# Mutating a minibinder against a RhuM family protein

Target, a RhuM family protein from Eubacteriales (possibly one domain of it): MNEIVLFTDGEKNIEVQVSPDKETVWLTQKQMEELFDVKHVTISEHINNILSSGELDETSVGFSDKSSGGRKPKIYNLDMILSVGYRVNSKRGIAFRRWAKSH

Starting minibinder, 94 residues: MDERLVDVIRRLVEAVLRLRDFDSPEEIREYKREKRELYAEIREALPPGSPDRIEIFHFLELIQLAVVAGGDPSGALRELEEIAERVARRRRRR

The predicted pose of the binder on its target:
């Protein structure tokens, strides 16, 4: 049974699920949208590409325990979160970050 | 040896902090490979279910989340350093 923990880094406050052994964190797609400040379709596109290419497999996906209904939202572990974060940052920020740090 | 665990954690923290500067797919793949190896060393050093192992992984995961999101990992880093020092002291045996 996953626990809910509030993640804060001074700028963002996001509820994360932590596995019973606490060795990984899980976010829903909505939480990744909030974390990375990007739209639903962008996150969905990246997740689909990551899974279809075989970069990650089904072990990176789980289902939330906190749903009280029959439908449980999917949750994604840190390896998926890292892959999505890199793709989002690469698409939006490489040129601007390099310009800001240049040179 | 407790020095080894502290070194493993330090190296992992150094690798995690580099995440902010990655600009190629090869770098994130190499990070994940390095993480897997260092996580395995932590798992060899600490028994499953031990409170220290649980806390170490908890803060390591939070640090990675903060770094990938562009946030500030300082608080979680401080907690992790305190845990590593406590574990090193405890394993000296008296």
């Amino acid at each position: 049974m996953n626990e809910i923990v509030l993640f804060t880094d001074g700028e963002k406050n996001i509820e994360v699920q932590v596995s019973p052994d606490k060795e990984t964190v899980w976010l829903t797609q909505k939480q990744m949208e909030e974390l990375f400040d990007v739209k639903h379709v962008t996150i969905s596109e990246h997740i689909n590409n990551i899974l279809s290419s075989g970069e990650l497999d089904e072990t990176s996906v789980g289902f939330s325990d906190k749903s009280s209904g029959g439908r449980k939202p999917k949750i994604y572990n840190l390896d998926m979160i890292l892959s999505v974060g890199y793709r989002v940052n690469s698409k939006r920020g490489i040129a601007f970050r390099r310009w800001a740090k240049s040179h | 040896m407790d020095e080894r665990l502290v070194d493993v954690i330090r190296r992992l923290v150094e690798a995690v902090l580099r995440l902010r500067d990655f600009d190629s797919p090869e770098e994130i793949r190499e990070y994940k490979r390095e993480k897997r190896e260092l996580y395995a060393e932590i798992r060899e050093a600490l028994p499953p279910g031990s409170p220290d192992r649980i806390e170490i992984f908890h803060f390591l995961e939070l640090i990675q989340l903060a770094v990938v999101a562009g946030g500030d990992p300082s608080g979680a880093l401080r907690e992790l350093e305190e845990i590593a020092e406590r574990v090193a002291r405890r394993r000296r045996r008296r």

The target site combines helices and strands. In the starting model, binder helix 2 lies along the target's Asp79, Leu82, Ser83 and Tyr86. Binder helix 3 runs from the target's Glu23, Thr24 and Val25 to a hydrophobic surface that includes Phe7, Leu35, Phe36, Leu78 and Ile81.

Every structure and every gain, loss or tie here is computed, not measured. Each mutant is made from the running best and compared with it, and all mutations are in the binder.

## Mutant 1: Ser24 to Asn

Ser24, in a loop, hydrogen-bonds through its backbone to target Tyr86. The mutant ranks about the same and is set aside. Asn keeps the bond, as expected for a contact that does not use the side chain.

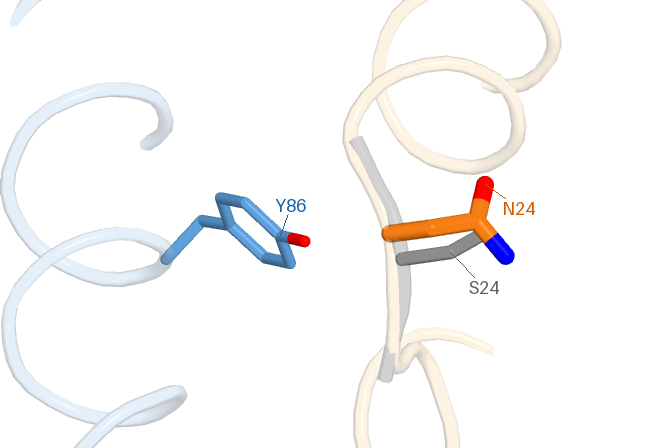
Ser24 to Asn beside target Tyr86, with the old side chain gray, the new one orange and target residues blue. Throughout, dashed lines are the polar contacts of just the one model drawn; the text counts only contacts that most of the models share.

## Mutant 2: Lys32 to Ala

Lys32, on helix 2, forms a salt bridge with target Glu55 and hydrogen-bonds to target Ser83 and the Asp79 backbone. The calculation disfavors the mutation and cannot place the binder reliably. A methyl group has neither the reach nor the charge for those bonds, which probably help anchor the helix.

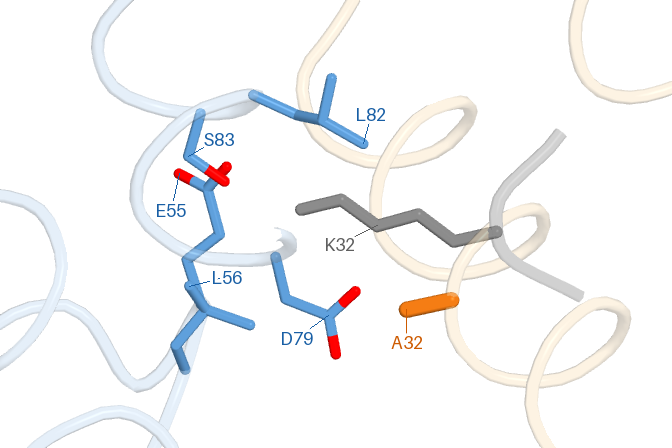
Lys32 to Ala, with target Glu55, Asp79 and Ser83.

## Mutant 3: Ser24 to Leu, Gln64 to Asn, Leu65 to Phe, Asp72 to Leu

On helix 3, Gln64 rests against target Leu78, and Leu65 against target Phe7 and Ile81. In the loops, Ser24 has its backbone bond to target Tyr86, and Asp72 grazes target Asp9. This mutant ranks far worse, with no dependable binding mode. Reshaping adjacent helix 3 residues may spoil the fit, but no single mutation can be blamed.

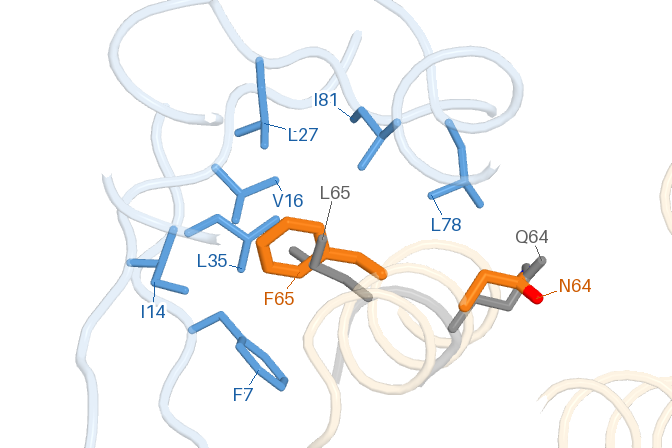
Leu65 to Phe and Gln64 to Asn, with target Phe7, Leu78 and Ile81.

## Mutant 4: Leu19 to Asp, Ile28 to Leu, Leu62 to Tyr, Gln64 to Arg

Leu19, on helix 1, brushes target Leu82, while Ile28, on helix 2, meets target Tyr86. On helix 3, Leu62 lightly touches target Phe7 and Val25, and Gln64 contacts target Leu78. The set comes out far behind in the prediction, and its placement is uncertain. New charges beside the target's leucines are a plausible, unisolated cause.

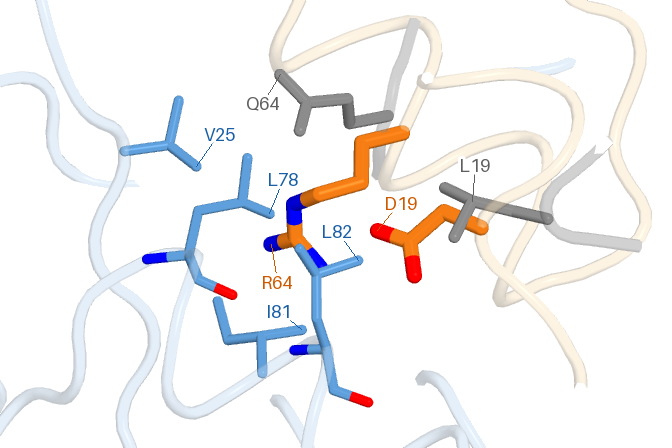
Gln64 to Arg and Leu19 to Asp, laid onto the earlier design's pose near target Leu78 and Leu82.

## Mutant 5: Asp23 to Asn

The loop residue Asp23 only skims target Tyr86. Removing its charge leaves the ranking essentially unchanged, and the starting design stays. Asn is equally peripheral, so charge here seems to matter little.

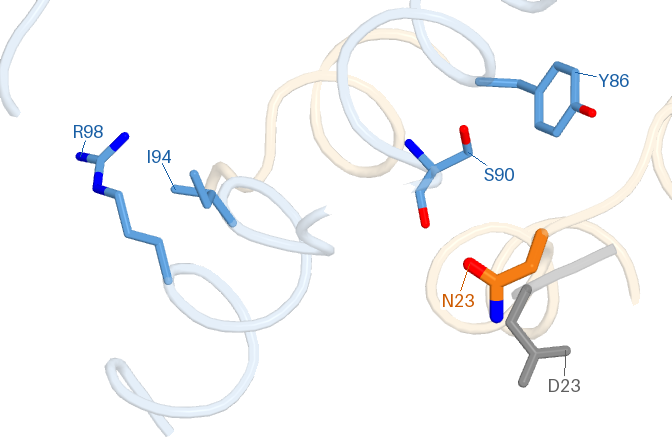
Asp23 to Asn, with target Tyr86, Ser90, Ile94 and Arg98.

## Mutant 6: Asp23 to Glu, Phe57 to Leu, Glu61 to Gly, Leu65 to Arg

Asp23 is marginal, but the others line helix 3. Phe57 lies against target Glu23, and Leu65 against target Phe7 and Ile81. Glu61 contacts target Glu23, Thr24, Val25 and Leu78, hydrogen-bonding to Thr24 and the Val25 backbone. The combination is strongly disfavored by the calculation and yields no trustworthy complex. Gly tends to loosen helices and Arg brings charge to a hydrophobic patch, so either could contribute.

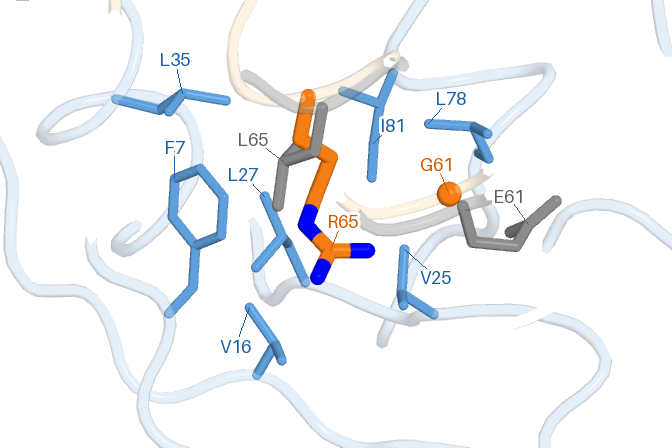
Leu65 to Arg and Glu61 to Gly, laid onto the earlier design's pose near target Phe7, Val25, Leu78 and Ile81.

## Mutant 7: Gly71 to Met

Gly71, in the loop after helix 3, makes only glancing contact with target Asp9. Met is predicted to boost binding, and this mutant becomes the running best. The new side chain lies across target Phe7, Thr8, Asp9, Lys12 and Ile14. Binder Asp72 gains a backbone hydrogen bond to target Asp9, though binder Leu65 loses target Phe7. The long, flexible Met likely covers surface that Gly left bare.

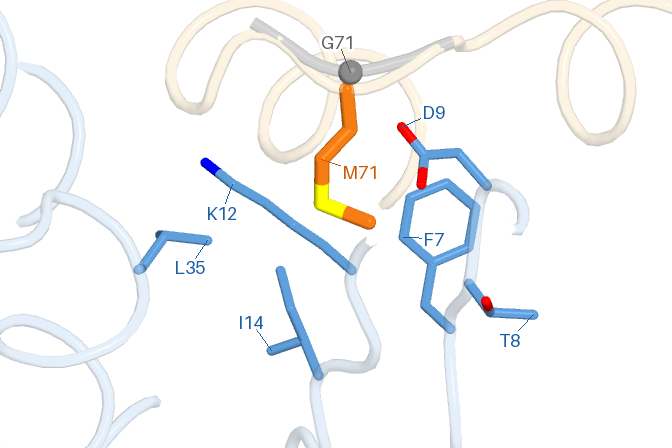
Gly71 to Met, with target Phe7, Thr8, Asp9, Lys12 and Ile14.

## Mutant 8: Leu65 to Phe

Leu65 now sits loosely among target Val16, Leu27, Leu35, Leu78 and Ile81. The mutant ranks worse and is dropped. Phe does make closer contact, with target Phe7, Ile14, Val16, Leu27 and Leu78, so the contacts do not explain the loss. The rigid ring may fit this hollow only with strain.

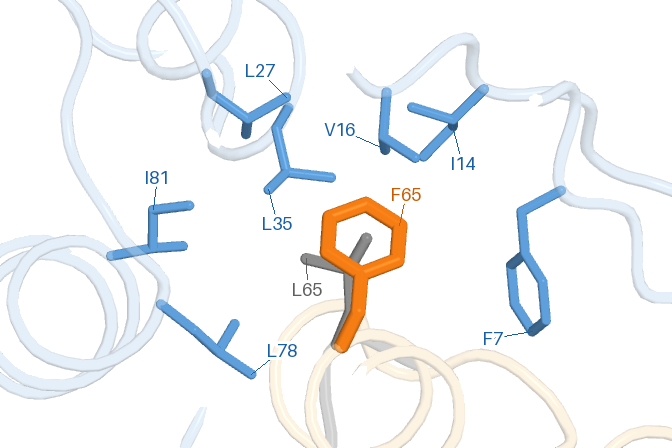
Leu65 to Phe among target Phe7, Ile14, Val16, Leu27 and Leu78.

## Mutant 9: Leu19 to Met

Leu19 lies just within reach of target Leu82. The prediction is roughly a tie, so Leu stays. Met settles more firmly against that leucine and binder Leu65 regains target Phe7, but these additions apparently count for little.

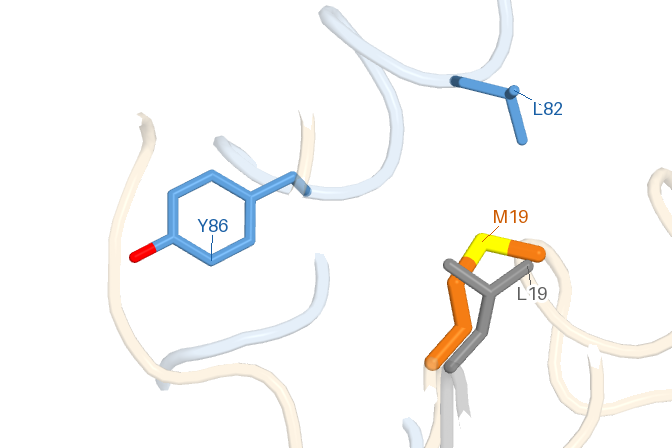
Leu19 to Met near target Leu82 and Tyr86.

## Mutant 10: Ala76 to Leu

Ala76, on helix 4, has no lasting contact with the target. The calculation neither favors nor disfavors Leu, which is not kept. It only grazes target Phe7, and binder Asp72 loses its backbone bond to target Asp9. The position is probably too remote to add much.

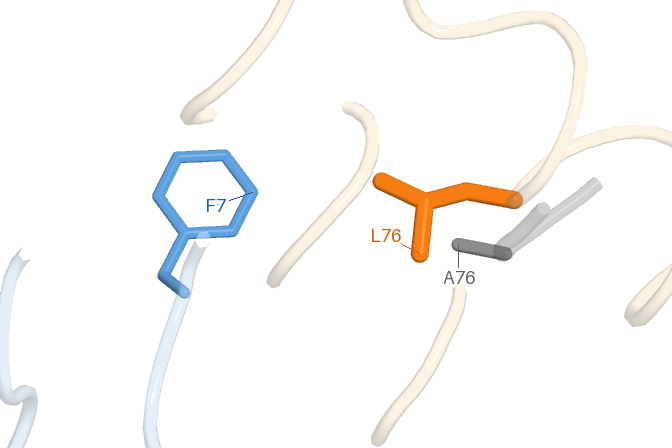
Ala76 to Leu near target Phe7.

## Mutant 11: Arg20 to Lys, Tyr31 to Leu, Phe57 to Trp, Val68 to Asp

Arg20, on helix 1, has no regular target partner. Tyr31, on helix 2, leans on target Leu82, and Phe57 on target Glu23. Val68, on helix 3, nestles against target Phe36, Leu82 and Gly85. The mutant falls far behind in the prediction, with no well-defined docking. Burying Asp at 68 is the likeliest cost, although the other mutations may share in it.

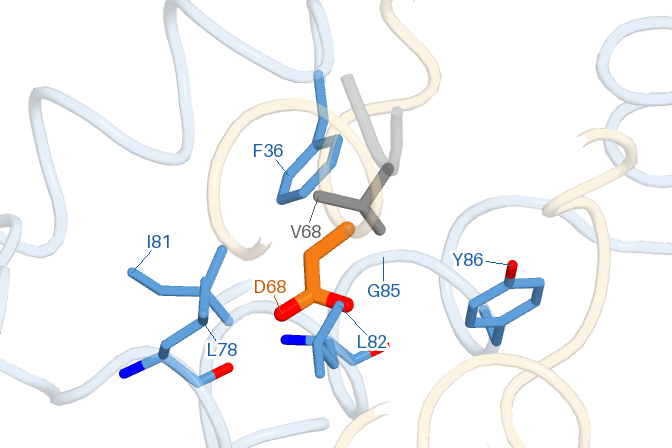
Val68 to Asp, laid onto the earlier design's pose among target Phe36, Leu82 and Gly85.

## Mutant 12: Leu19 to Ile

Leu19 still has just its faint contact with target Leu82. Ile ranks about level and is not adopted. It makes no steady target contact, and binder Tyr31 loses target Leu82. Since Leu, Met and Ile perform alike, contact from this position seems dispensable.

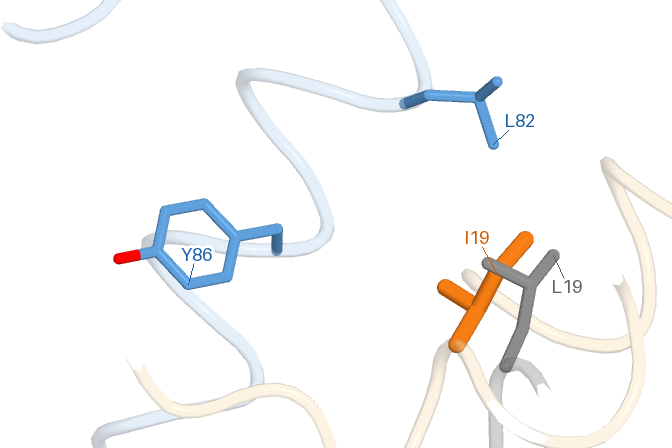
Leu19 to Ile near target Leu82 and Tyr86.

## Mutant 13: Ala69 to Ile

Ala69, near the end of helix 3, touches target Leu35 and hydrogen-bonds through its backbone to target Lys12. The calculation favors Ile, which joins Met71 in the running best. Ile keeps target Leu35 and reaches target Ile14, though the backbone bond disappears. Binder Leu19 and Ile28 gain target Leu82, binder Leu65 gains target Val16, and binder Val68 loses target Phe36. The larger aliphatic group probably fills hydrophobic space that Ala could not.

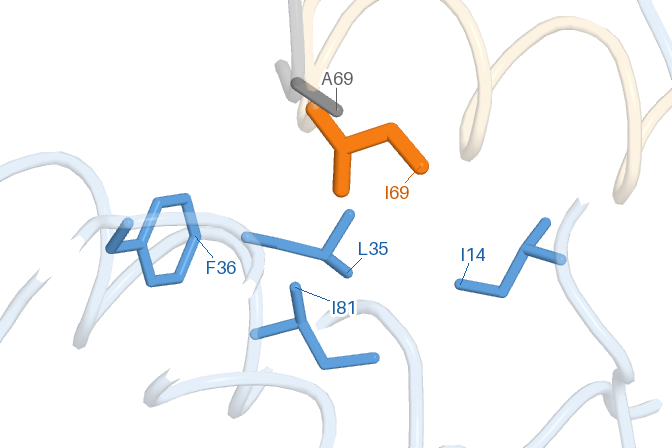
Ala69 to Ile, with target Ile14, Leu35, Phe36 and Ile81.

## Mutant 14: Ile28 to Leu

Ile28 rests on target Leu82 and Tyr86. The swap has little predicted effect, and the running best is unchanged. Leu keeps both partners while other contacts come and go, suggesting that either isomer suits this surface.

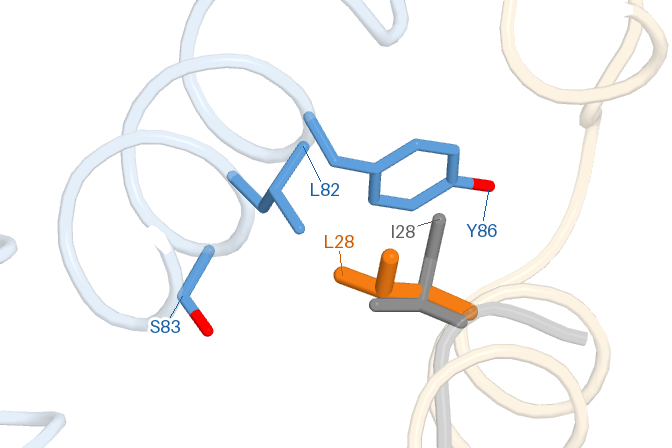
Ile28 to Leu, with target Leu82, Ser83 and Tyr86.

## Mutant 15: Asp72 to Ala

Asp72 lies against target Asp9 and hydrogen-bonds to it through the backbone. Ala is predicted to diminish binding, so Asp stays. Both interactions survive, leaving the loss unexplained by the contacts. Asp may help shape the loop that carries Met71.

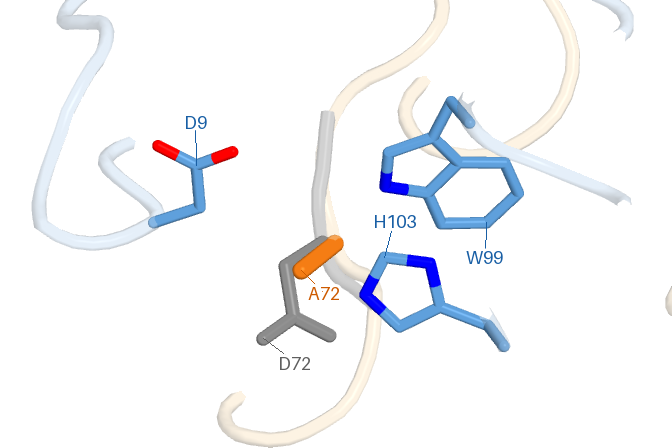
Asp72 to Ala, with target Asp9, Trp99 and His103.

## Mutant 16: Leu62 to Tyr

Leu62 now sits against target Phe7. The mutant draws level with the running best and does not replace it. Tyr keeps that contact, reaches target Thr8 and hydrogen-bonds to its backbone. Binder His58, on helix 3, trades target Val5 and Lys22 for Phe7, among other shifts, so gains and losses may cancel.

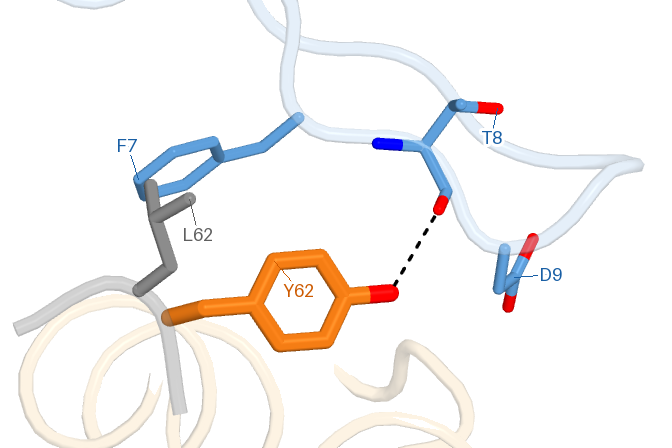
Leu62 to Tyr, with target Phe7, Thr8 and Asp9.

## Mutant 17: Ile28 to Leu, Lys35 to Arg, His58 to Arg, Glu61 to Val

On helix 2, Ile28 contacts target Leu82 and Tyr86, and Lys35 forms a salt bridge with target Asp79. On helix 3, His58 touches target Val5 and Lys22. Glu61 lies against target Glu23, Thr24, Val25 and Leu78, hydrogen-bonding to the Val25 backbone. This mutant comes out ahead in the prediction, and all four mutations are carried forward.

Leu28 meets target Leu82 and Ser83, Arg35 preserves the bridge to target Asp79, and Arg58 forms a new one with target Glu3. Val61 keeps the same neighbors without the hydrogen bond. Elsewhere, binder Tyr39 and Ile54 gain target Glu23 and Pro20 respectively, while binder Lys32 loses its bridge to target Glu55.

Adding positive charge near target Glu3 and removing negative charge beside target Glu23 could both help, and Val suits the nonpolar neighbors. Leu28 was neutral alone, but the credit cannot be divided further.

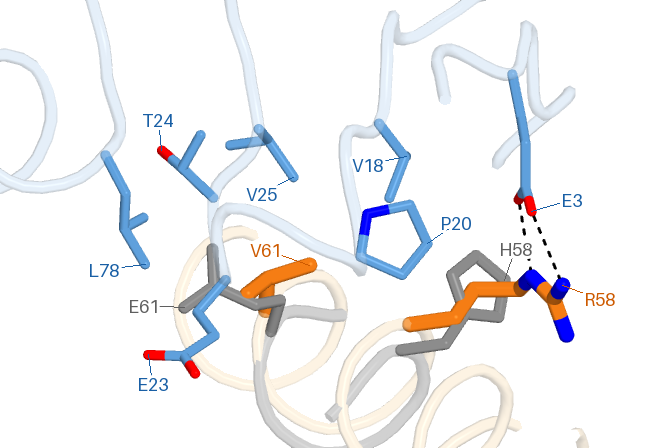
Glu61 to Val and His58 to Arg, with target Glu3, Glu23, Thr24, Val25 and Leu78.

## Mutant 18: Lys32 to Phe

Lys32 now lies against target Asp79 and hydrogen-bonds to target Ser83. Phe ranks worse and is discarded. It keeps the Asp79 contact but cannot make the hydrogen bond, and packing shifts along helices 2 and 3. Together with the Ala result, this suggests that the position needs Lys's charged, hydrogen-bonding tip, which bulk does not replace.

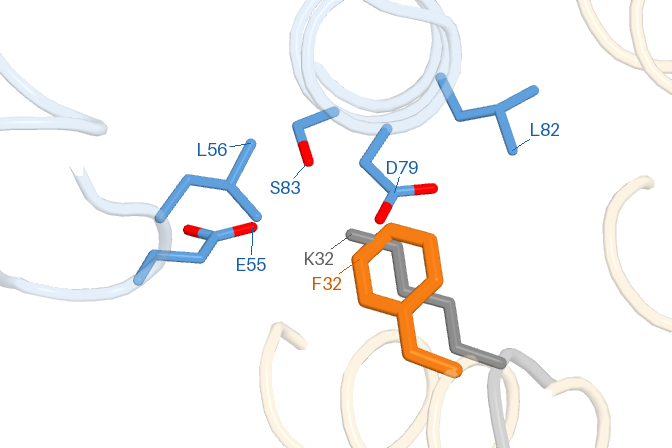
Lys32 to Phe, with target Glu55, Asp79 and Ser83.

## Mutant 19: Gln64 to Ile

Gln64 rests against target Leu78. The mutation is predicted to diminish binding sharply and is not kept. Ile still touches that leucine, but binder Leu28, Lys32 and Val68 lose target Ser83, Asp79 and Gly85 respectively. Its branched shape may disturb how both helices sit. Asn and Arg also appeared in mutants that ranked far worse, consistent with a specific need for Gln, though neither was tested alone.

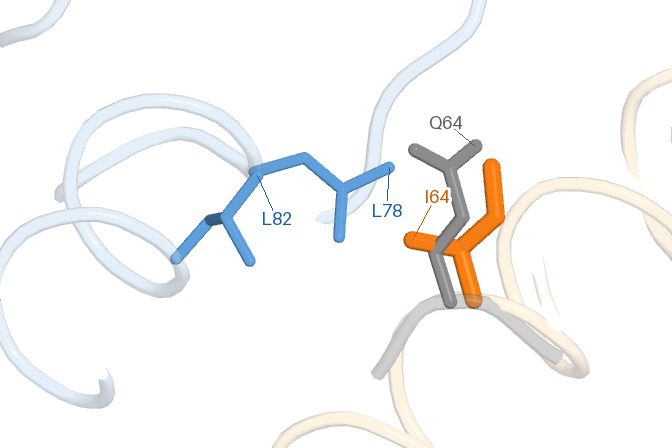
Gln64 to Ile beside target Leu78 and Leu82.

## The overall best design

The overall best is mutant 17: MDERLVDVIRRLVEAVLRLRDFDSPEELREYKRERRELYAEIREALPPGSPDRIEIFRFLVLIQLAVVIGMDPSGALRELEEIAERVARRRRRR

It carries Ile28 to Leu, Lys35 to Arg, His58 to Arg, Glu61 to Val, Ala69 to Ile and Gly71 to Met. It ranks far better than the starting design, and its interface is predicted with confidence.

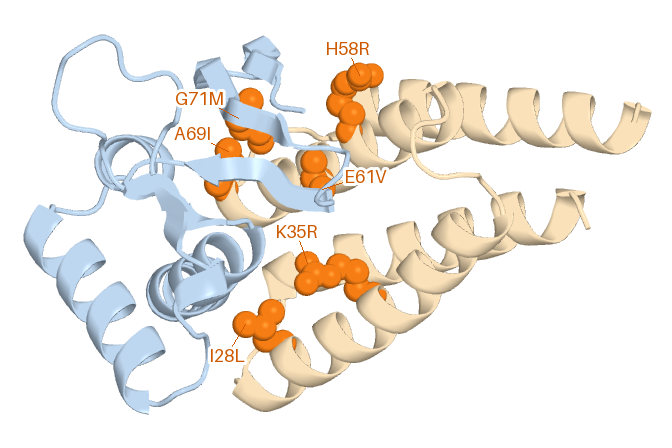
The whole final complex, with the target pale blue, the binder pale orange and side chains that differ from the start as orange spheres.

## What the predictions favor against this target

The predictions favor nonpolar side chains along binder helix 3 and the following loop. The clearest gains come from Met71 across target Phe7 to Lys12 and from Ile69 against target Leu35. Beside them, Leu65 meets target Val16, Val68 sits on target Phe36, Leu82 and Gly85, and Val61 covers target Val25 and Leu78.

The target's acidic residues are met by positive charges: binder Arg35 at Asp79, Arg43 at Glu23 and Arg58 at Glu3, though none was tested alone. The calculation also prefers keeping binder Lys32, which hydrogen-bonds to target Ser83, along with binder Gln64 and Asp72. Binder positions 19, 23, 24, 28, 62 and 76 tolerate the single mutations tried without gaining from them.

The predictions argue against Ala or Phe at 32, Ile at 64, Phe at 65 and Ala at 72. More tentatively, since the evidence comes from combined mutations, they discourage charges at 65 and 68 and Gly at 61. Added hydrophobic bulk is favored where Gly or Ala leaves nearby target surface uncovered, but extra contacts alone do not ensure a better ranking.